Mutations in a minibinder against sensory rhodopsin transducer

The target is sensory rhodopsin transducer from Actinomycetes, or possibly one domain of it.

Target sequence: MSDTALGHRTWVFSGGNIPPRSTGPEPEMTSRDELCLANTGPVTTEVQVTVLFEDRDPVGPHRLSVPGQRVRHVRVNDLIDPYPVPLGVPYGLVVRSEEPVVAQLTRLDTRDGQLATAVAAGTPVLG

Starting binder sequence: HGMSAEEILEAIEDVYEAAKKLNEERPGLFSDEDMEFMEEMVEEFREAAENGGDLSELFSRSEYRNFYRQKRKNVKHLLNQ

Every structure and binding outcome here comes from computational prediction, not measurement.

The first mutant is H77R, with the starting design as the baseline. His77, in the binder's fourth helix, rests against target Ile80. The predicted effect is unfavorable for binding. The mutant has no reliable pose to inspect, but a long, charged arginine may suit this hydrophobic neighbor less well than a compact ring.

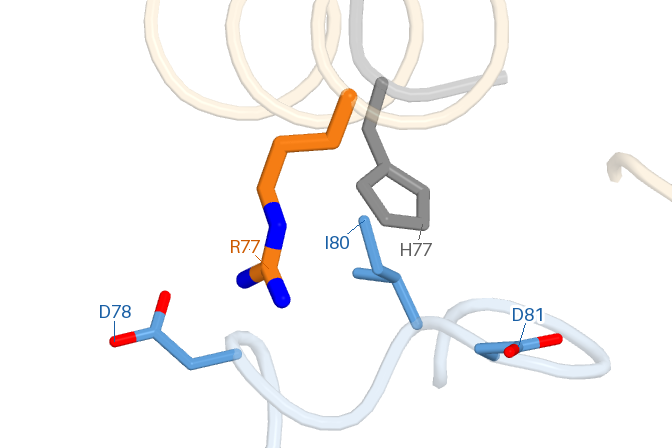
H77R near target Asp78, Ile80 and Asp81, with the old side chain in gray, the new one in orange and target residues in blue. In every panel, a dashed line is a polar contact in that particular model; the text follows the consensus of the predictions, so the two can differ.

E63R changes a fourth-helix glutamate that lies against target Arg21 and shares a backbone-to-backbone hydrogen bond with target Ser22. Provided E63R is present, the binder's hold is expected to loosen. No dependable pose emerges. Placing a positive charge beside the target's arginine is a plausible cause.

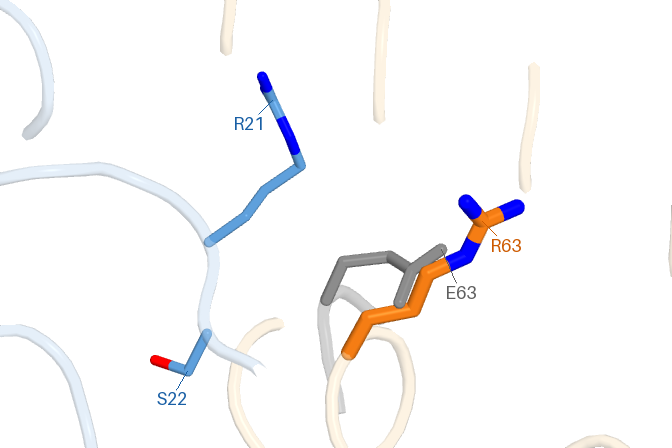
E63R with target Arg21 and Ser22.

D34I+K71E+L78T spans two binder helices. Asp34, in the second, grazes target Pro86 and Leu87. In the fourth, Lys71 touches target Leu87, and Leu78 lies against target Ile80 and Pro84. Carrying these mutations, the binder is predicted to be impaired relative to the baseline. Its placement is uncertain. Shorter, more polar residues at 71 and 78 may cover the target's hydrophobic side chains poorly, though the three effects cannot be separated.

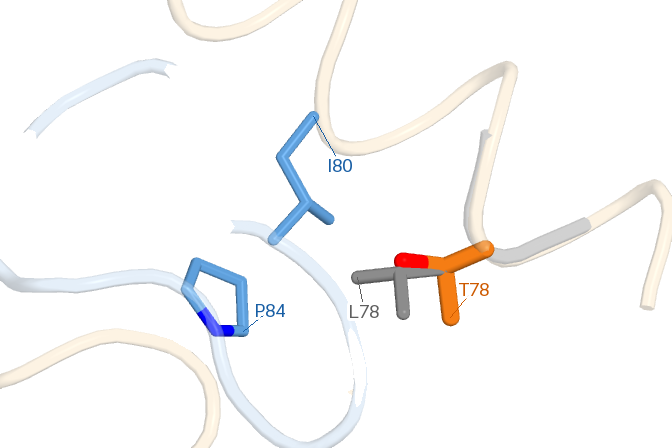
L78T, overlaid on the baseline pose, with target Ile80 and Pro84.

S62P+N66S alters two fourth-helix residues. Binder Ser62 touches target Ser22 and Thr23 and hydrogen-bonds to their backbone, while binder Asn66 hydrogen-bonds to target Ser22 and touches Thr30. No real effect on affinity is expected. The model cannot place this mutant with confidence, so contacts do not explain the tolerance. The baseline stays.

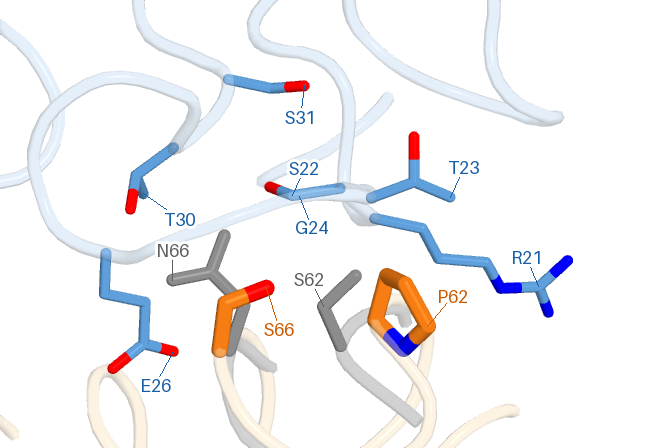
S62P+N66S, overlaid on the baseline pose, with target residues including Ser22, Thr23 and Thr30.

In L29M+N66S+Q70E, the binder's loop residue Leu29 starts against target Tyr83 and Pro84, and its Asn66 against target Ser22 and Thr30. Binder Gln70, in the fourth helix, hydrogen-bonds to the side chain and backbone of target Asn77. In the presence of these mutations, modelled binding appears enhanced, and this mutant becomes the baseline. Met29 keeps the leucine's partners, and the backbone of Ser66 hydrogen-bonds to target Glu26. Glu70 forms a salt bridge with target Arg75, though it also sits near the like charge of target Asp78. The new polar contacts may help, but no single mutation can be credited.

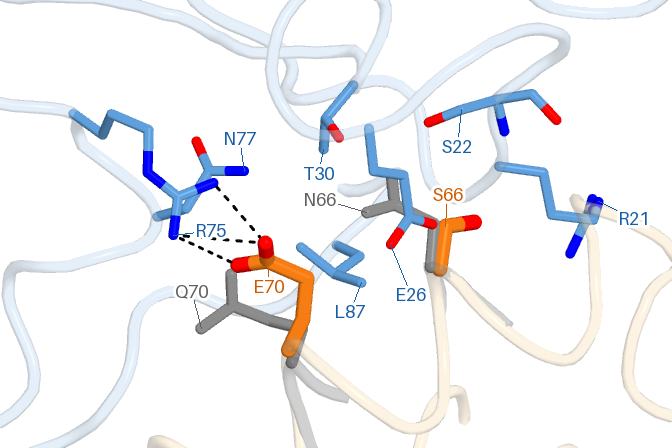
Q70E and N66S with target residues including Ser22, Glu26, Thr30, Arg75 and Asn77.

G28Y+E70Q+L78V changes the binder's loop residue Gly28, which just reaches target Tyr83, along with Glu70, paired with target Arg75, and Leu78, against target Ile80 and Pro84. After these mutations, the binder is predicted to hold on far more loosely than the baseline does. There is no trustworthy pose. Tyrosine could strain a loop that needs glycine's flexibility, and valine has less reach than leucine and suits a helix less well. Blame cannot be assigned among the three.

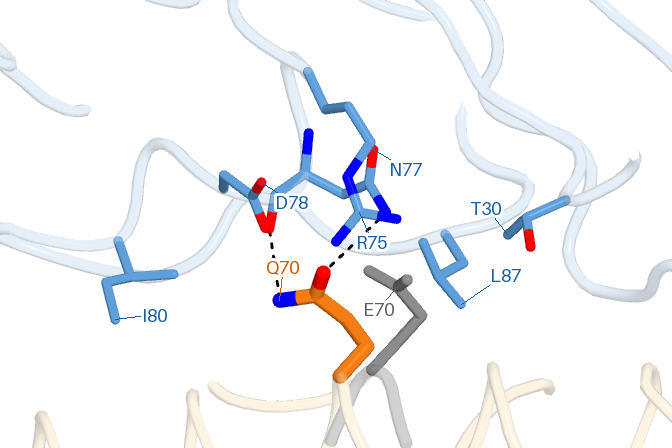
E70Q with target residues including Arg75, Asn77 and Asp78.

E63D+Q81G shortens binder Glu63, which lies against target Arg21, and strips the side chain from the binder's terminal Gln81, in faint contact with target Asp81. The computed effect is strongly unfavorable for binding. The pose is unresolved. Aspartate keeps the negative charge, so if position 63 is responsible, side-chain length or helix stability may matter too.

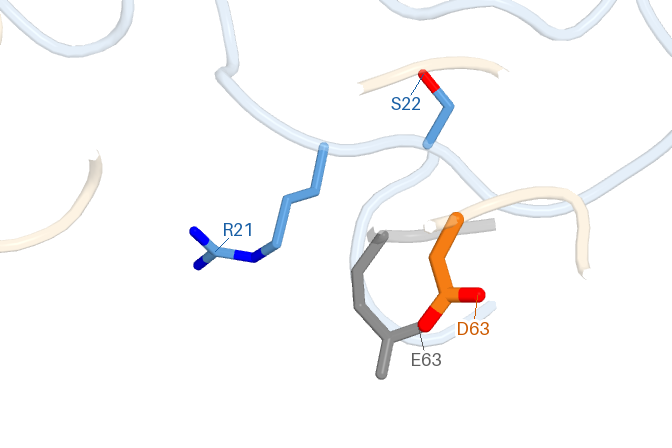
E63D with target Arg21 and Ser22.

K71T replaces the binder lysine that rests on target Leu87. With this mutation alone, the hold is expected to loosen greatly. No reliable pose is available, but lysine's long hydrocarbon stem can cover a leucine in a way that short, branched threonine probably cannot. Threonine is also a poorer helix former.

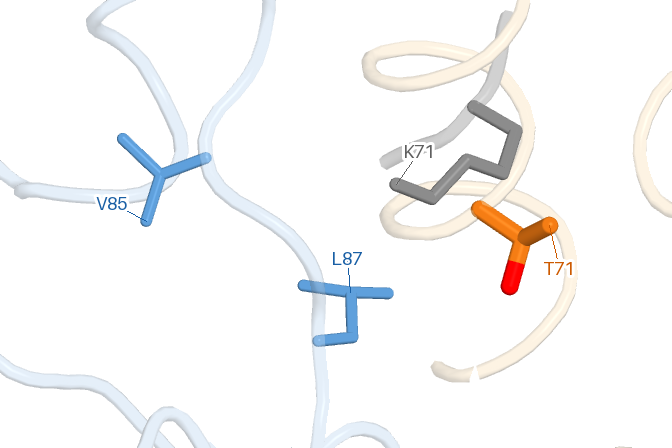
K71T with target Val85 and Leu87.

D34E adds one methylene to the second-helix aspartate that only skims target Pro86 and Leu87. Carrying D34E, the binder is much improved in predicted binding, and it becomes the baseline. Glu34 now lies against both residues and hydrogen-bonds to the backbone of Leu87. The pose shifts as well. Binder Gly28 gains a hydrogen bond from its backbone to target Arg56, binder Ser31 trades its contact with target Pro86 for a hydrogen bond to the Leu87 backbone, and binder Glu33 meets target Pro20 while losing a salt bridge to Arg56. Binder Met29 leaves target Pro84. The extra length probably lets the carboxylate reach the backbone while the stem covers the nonpolar loop.

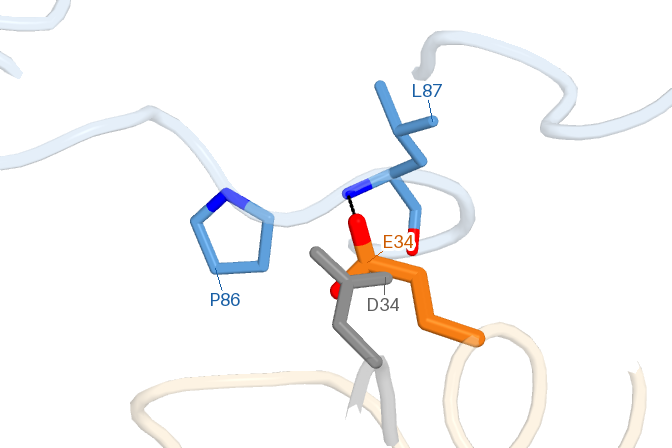
D34E with target Pro86 and Leu87.

E70Q is now tested alone. In this baseline, binder Glu70 pairs with target Arg75, hydrogen-bonds to target Asn77 and sits near target Asp78. Essentially no effect on affinity is expected, and the baseline stays. Gln70 keeps the hydrogen bond to Asn77. Losing the salt bridge may be offset by relief from Asp78's repulsion, so the charge at 70 seems dispensable here.

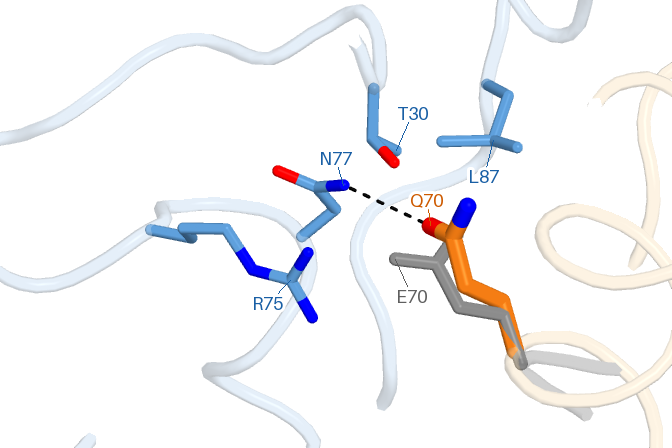
E70Q with target Thr30, Arg75, Asn77 and Leu87.

M29L+S62P restores the original residue at binder position 29, where methionine touches target Tyr83, and replaces binder Ser62, which now hydrogen-bonds to the backbone of target Gly24 and touches Glu26. In the presence of this pair, modelled binding appears enhanced, and both mutations are carried forward. Leu29 stays on Tyr83, Pro62 sits against target Gly24 and Pro25, and binder Arg65 gains close contact with target Glu26. Proline's rigid ring may fit this target loop well, but the pair is not separated, and S62P earlier brought no predicted gain alongside N66S.

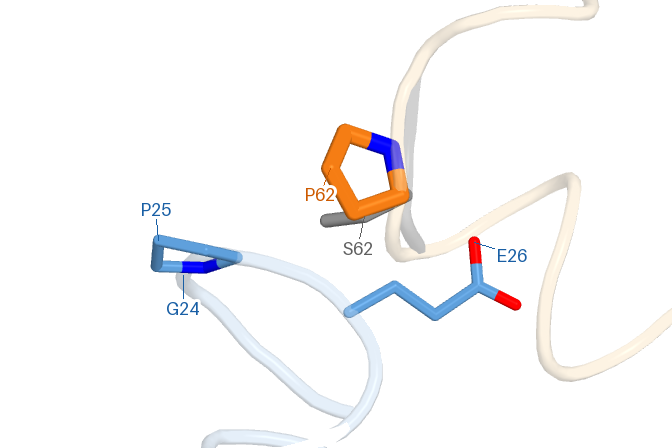
S62P with target Gly24, Pro25 and Glu26.

L29A+E34K+S66H changes binder Leu29, on target Tyr83; binder Glu34, on target Pro86 and Leu87; and binder Ser66, on target Glu26. After these mutations, the binder is computed to hold on much more loosely than the baseline does. It cannot be placed reliably. Alanine would cover little of the tyrosine, lysine cannot accept a backbone hydrogen bond as glutamate can, and histidine adds bulk. Any of these could contribute.

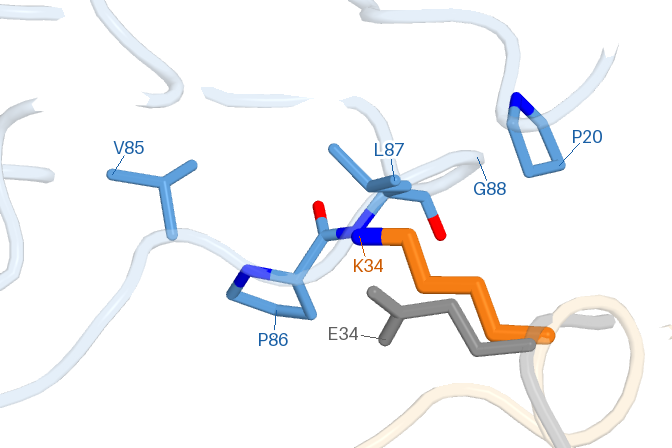
E34K, overlaid on the baseline pose, with target residues including Pro86 and Leu87.

F67L+K71R concerns two fourth-helix residues. Binder Phe67 touches both target Pro20 and Leu87, while binder Lys71 now only brushes Leu87. The predicted effect is strongly unfavorable for binding. Leu67 makes no consistent contact with the target, although Arg71 does settle against Leu87. Binder Arg65 loses its packing with target Glu26, and binder Glu70 lets go of target Asn77. Loss of the aromatic ring spanning two target loops is a likely cause, though it is not tested alone.

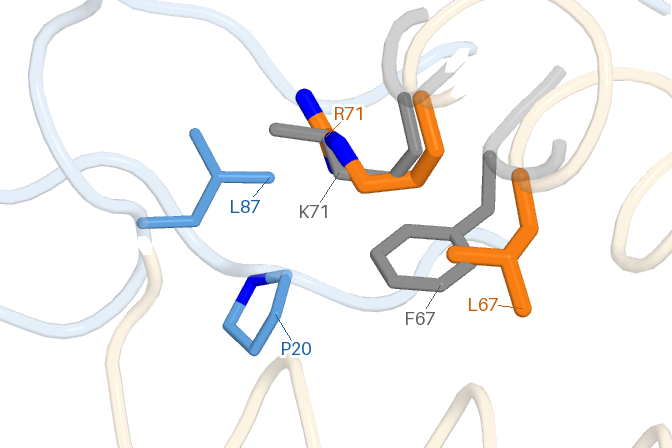
F67L+K71R with target Pro20 and Leu87.

F37I replaces a phenylalanine in the binder's second helix that lies against target Arg21. Provided F37I is present, the hold is expected to remain about the same, and the baseline is kept. Ile37 touches both Arg21 and target Pro20. An aliphatic side chain seems able to do the ring's job here.

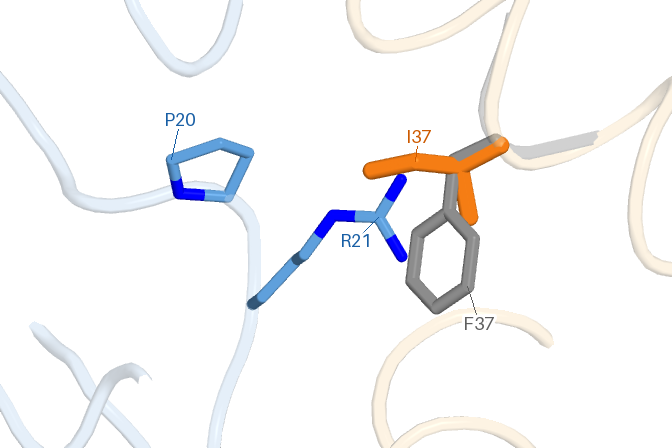
F37I with target Pro20 and Arg21.

In E40Y+S66R+Q81V, the binder's second-helix Glu40 starts in a salt bridge with target Arg21, its Ser66 against target Glu26, and its Gln81 hydrogen-bonded to the backbone of target Pro82. Carrying these mutations, the binder is predicted to be severely impaired. Tyr40 has no stable partner, and Val81 only grazes Pro82. Arg66 hydrogen-bonds to target Ser22 and Thr30 and to the backbone of target Gly24 and Met29, but binder Pro62 leaves target Gly24 and Pro25, and binder Arg65 loses its packing with Glu26. The arginine may displace its neighbors, and its new bonds apparently do not make up for the combined losses.

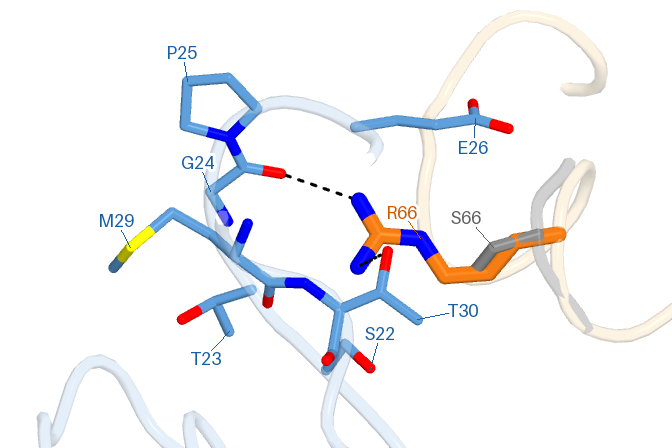
S66R with target residues including Ser22, Gly24, Glu26, Met29 and Thr30.

G28Y+E34Y+E63H replaces binder Gly28, whose backbone hydrogen-bonds to target Arg56; binder Glu34, on target Pro86 and Leu87; and binder Glu63, now only just in reach of target Ser22. The expected effect on affinity is highly detrimental. No credible pose results. The bulky rings may crowd the interface, and Tyr34 is unlikely to reproduce glutamate's backbone bond, but their individual effects are unknown.

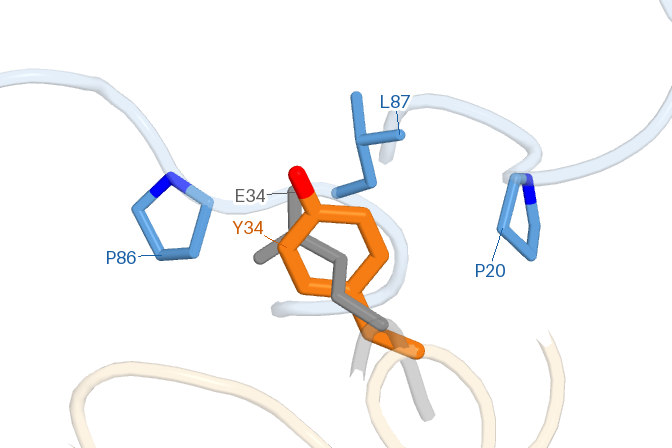
E34Y with target Pro20, Pro86 and Leu87.

E33L changes a second-helix glutamate that touches target Pro20. In the presence of E33L, modelled binding appears unaffected, so the baseline stands. Leu33 makes only slight contact with target Gly88, and binder Pro62 slips off target Pro25. These contacts seem to matter little, and the added hydrophobicity brings no evident benefit.

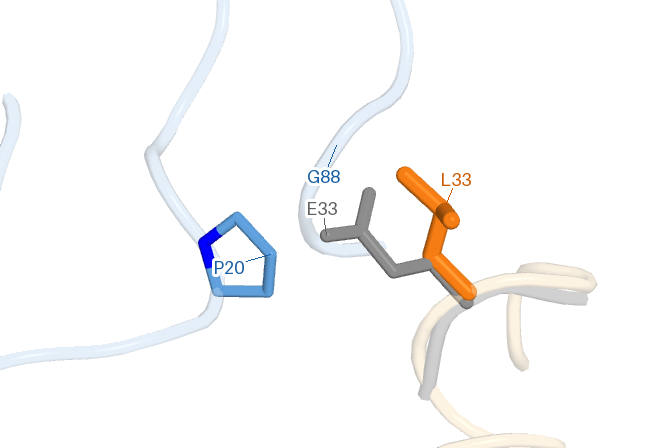
E33L with target Pro20 and Gly88.

F37Q puts a polar amide in place of the binder phenylalanine on target Arg21. After F37Q, the binder is predicted to hold on far more loosely than the baseline does. Its pose is uncertain. Since isoleucine is tolerated, position 37 probably needs hydrophobic bulk, whether to cover the arginine's stem or to support the binder's own fold.

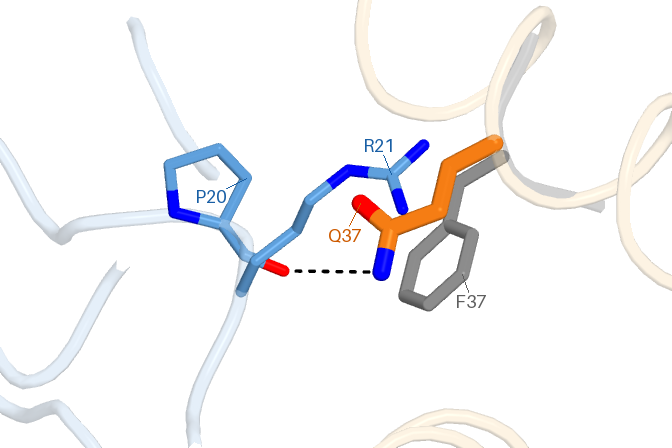
F37Q with target Pro20 and Arg21.

The best design is the baseline reached with M29L+S62P, which differs from the start by D34E+S62P+N66S+Q70E. Its interface is modelled with confidence, and its predicted binding is far better than the starting design's.

Final binder sequence: HGMSAEEILEAIEDVYEAAKKLNEERPGLFSDEEMEFMEEMVEEFREAAENGGDLSELFSRPEYRSFYREKRKNVKHLLNQ

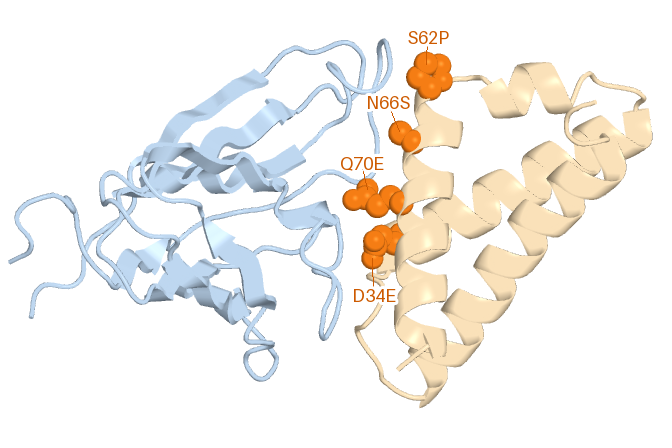
The final complex, with the target in pale blue, the binder in pale orange and the side chains that differ from the start as orange spheres.

The predictions favor a binder that covers the nonpolar parts of the target's loops and hydrogen-bonds to their backbone. The clearest gain is glutamate at binder position 34, long enough to lie on target Pro86 and Leu87 and reach the Leu87 backbone. Single mutations also support a hydrophobic residue at 37 beside target Arg21, lysine over threonine at 71 near target Leu87, and histidine over arginine at 77 on target Ile80. Position 70 accepts glutamate or glutamine, either of which hydrogen-bonds to target Asn77, and position 33 accepts glutamate or leucine.

Combined mutations give less certain support to binder Phe67 between target Pro20 and Leu87, binder Leu29 and Leu78 around target Tyr83 and Pro84, and binder Glu40 opposite target Arg21. They also favor glycine at binder position 28, and compact Pro62 and Ser66 along the target's Gly24 to Glu26 loop, where binder Arg65 supplies a salt bridge. The predictions argue against glutamine at 37, threonine at 71 and arginine at 63 or 77, and more tentatively against bulky residues at 28 or 66 and smaller ones at 67 or 78.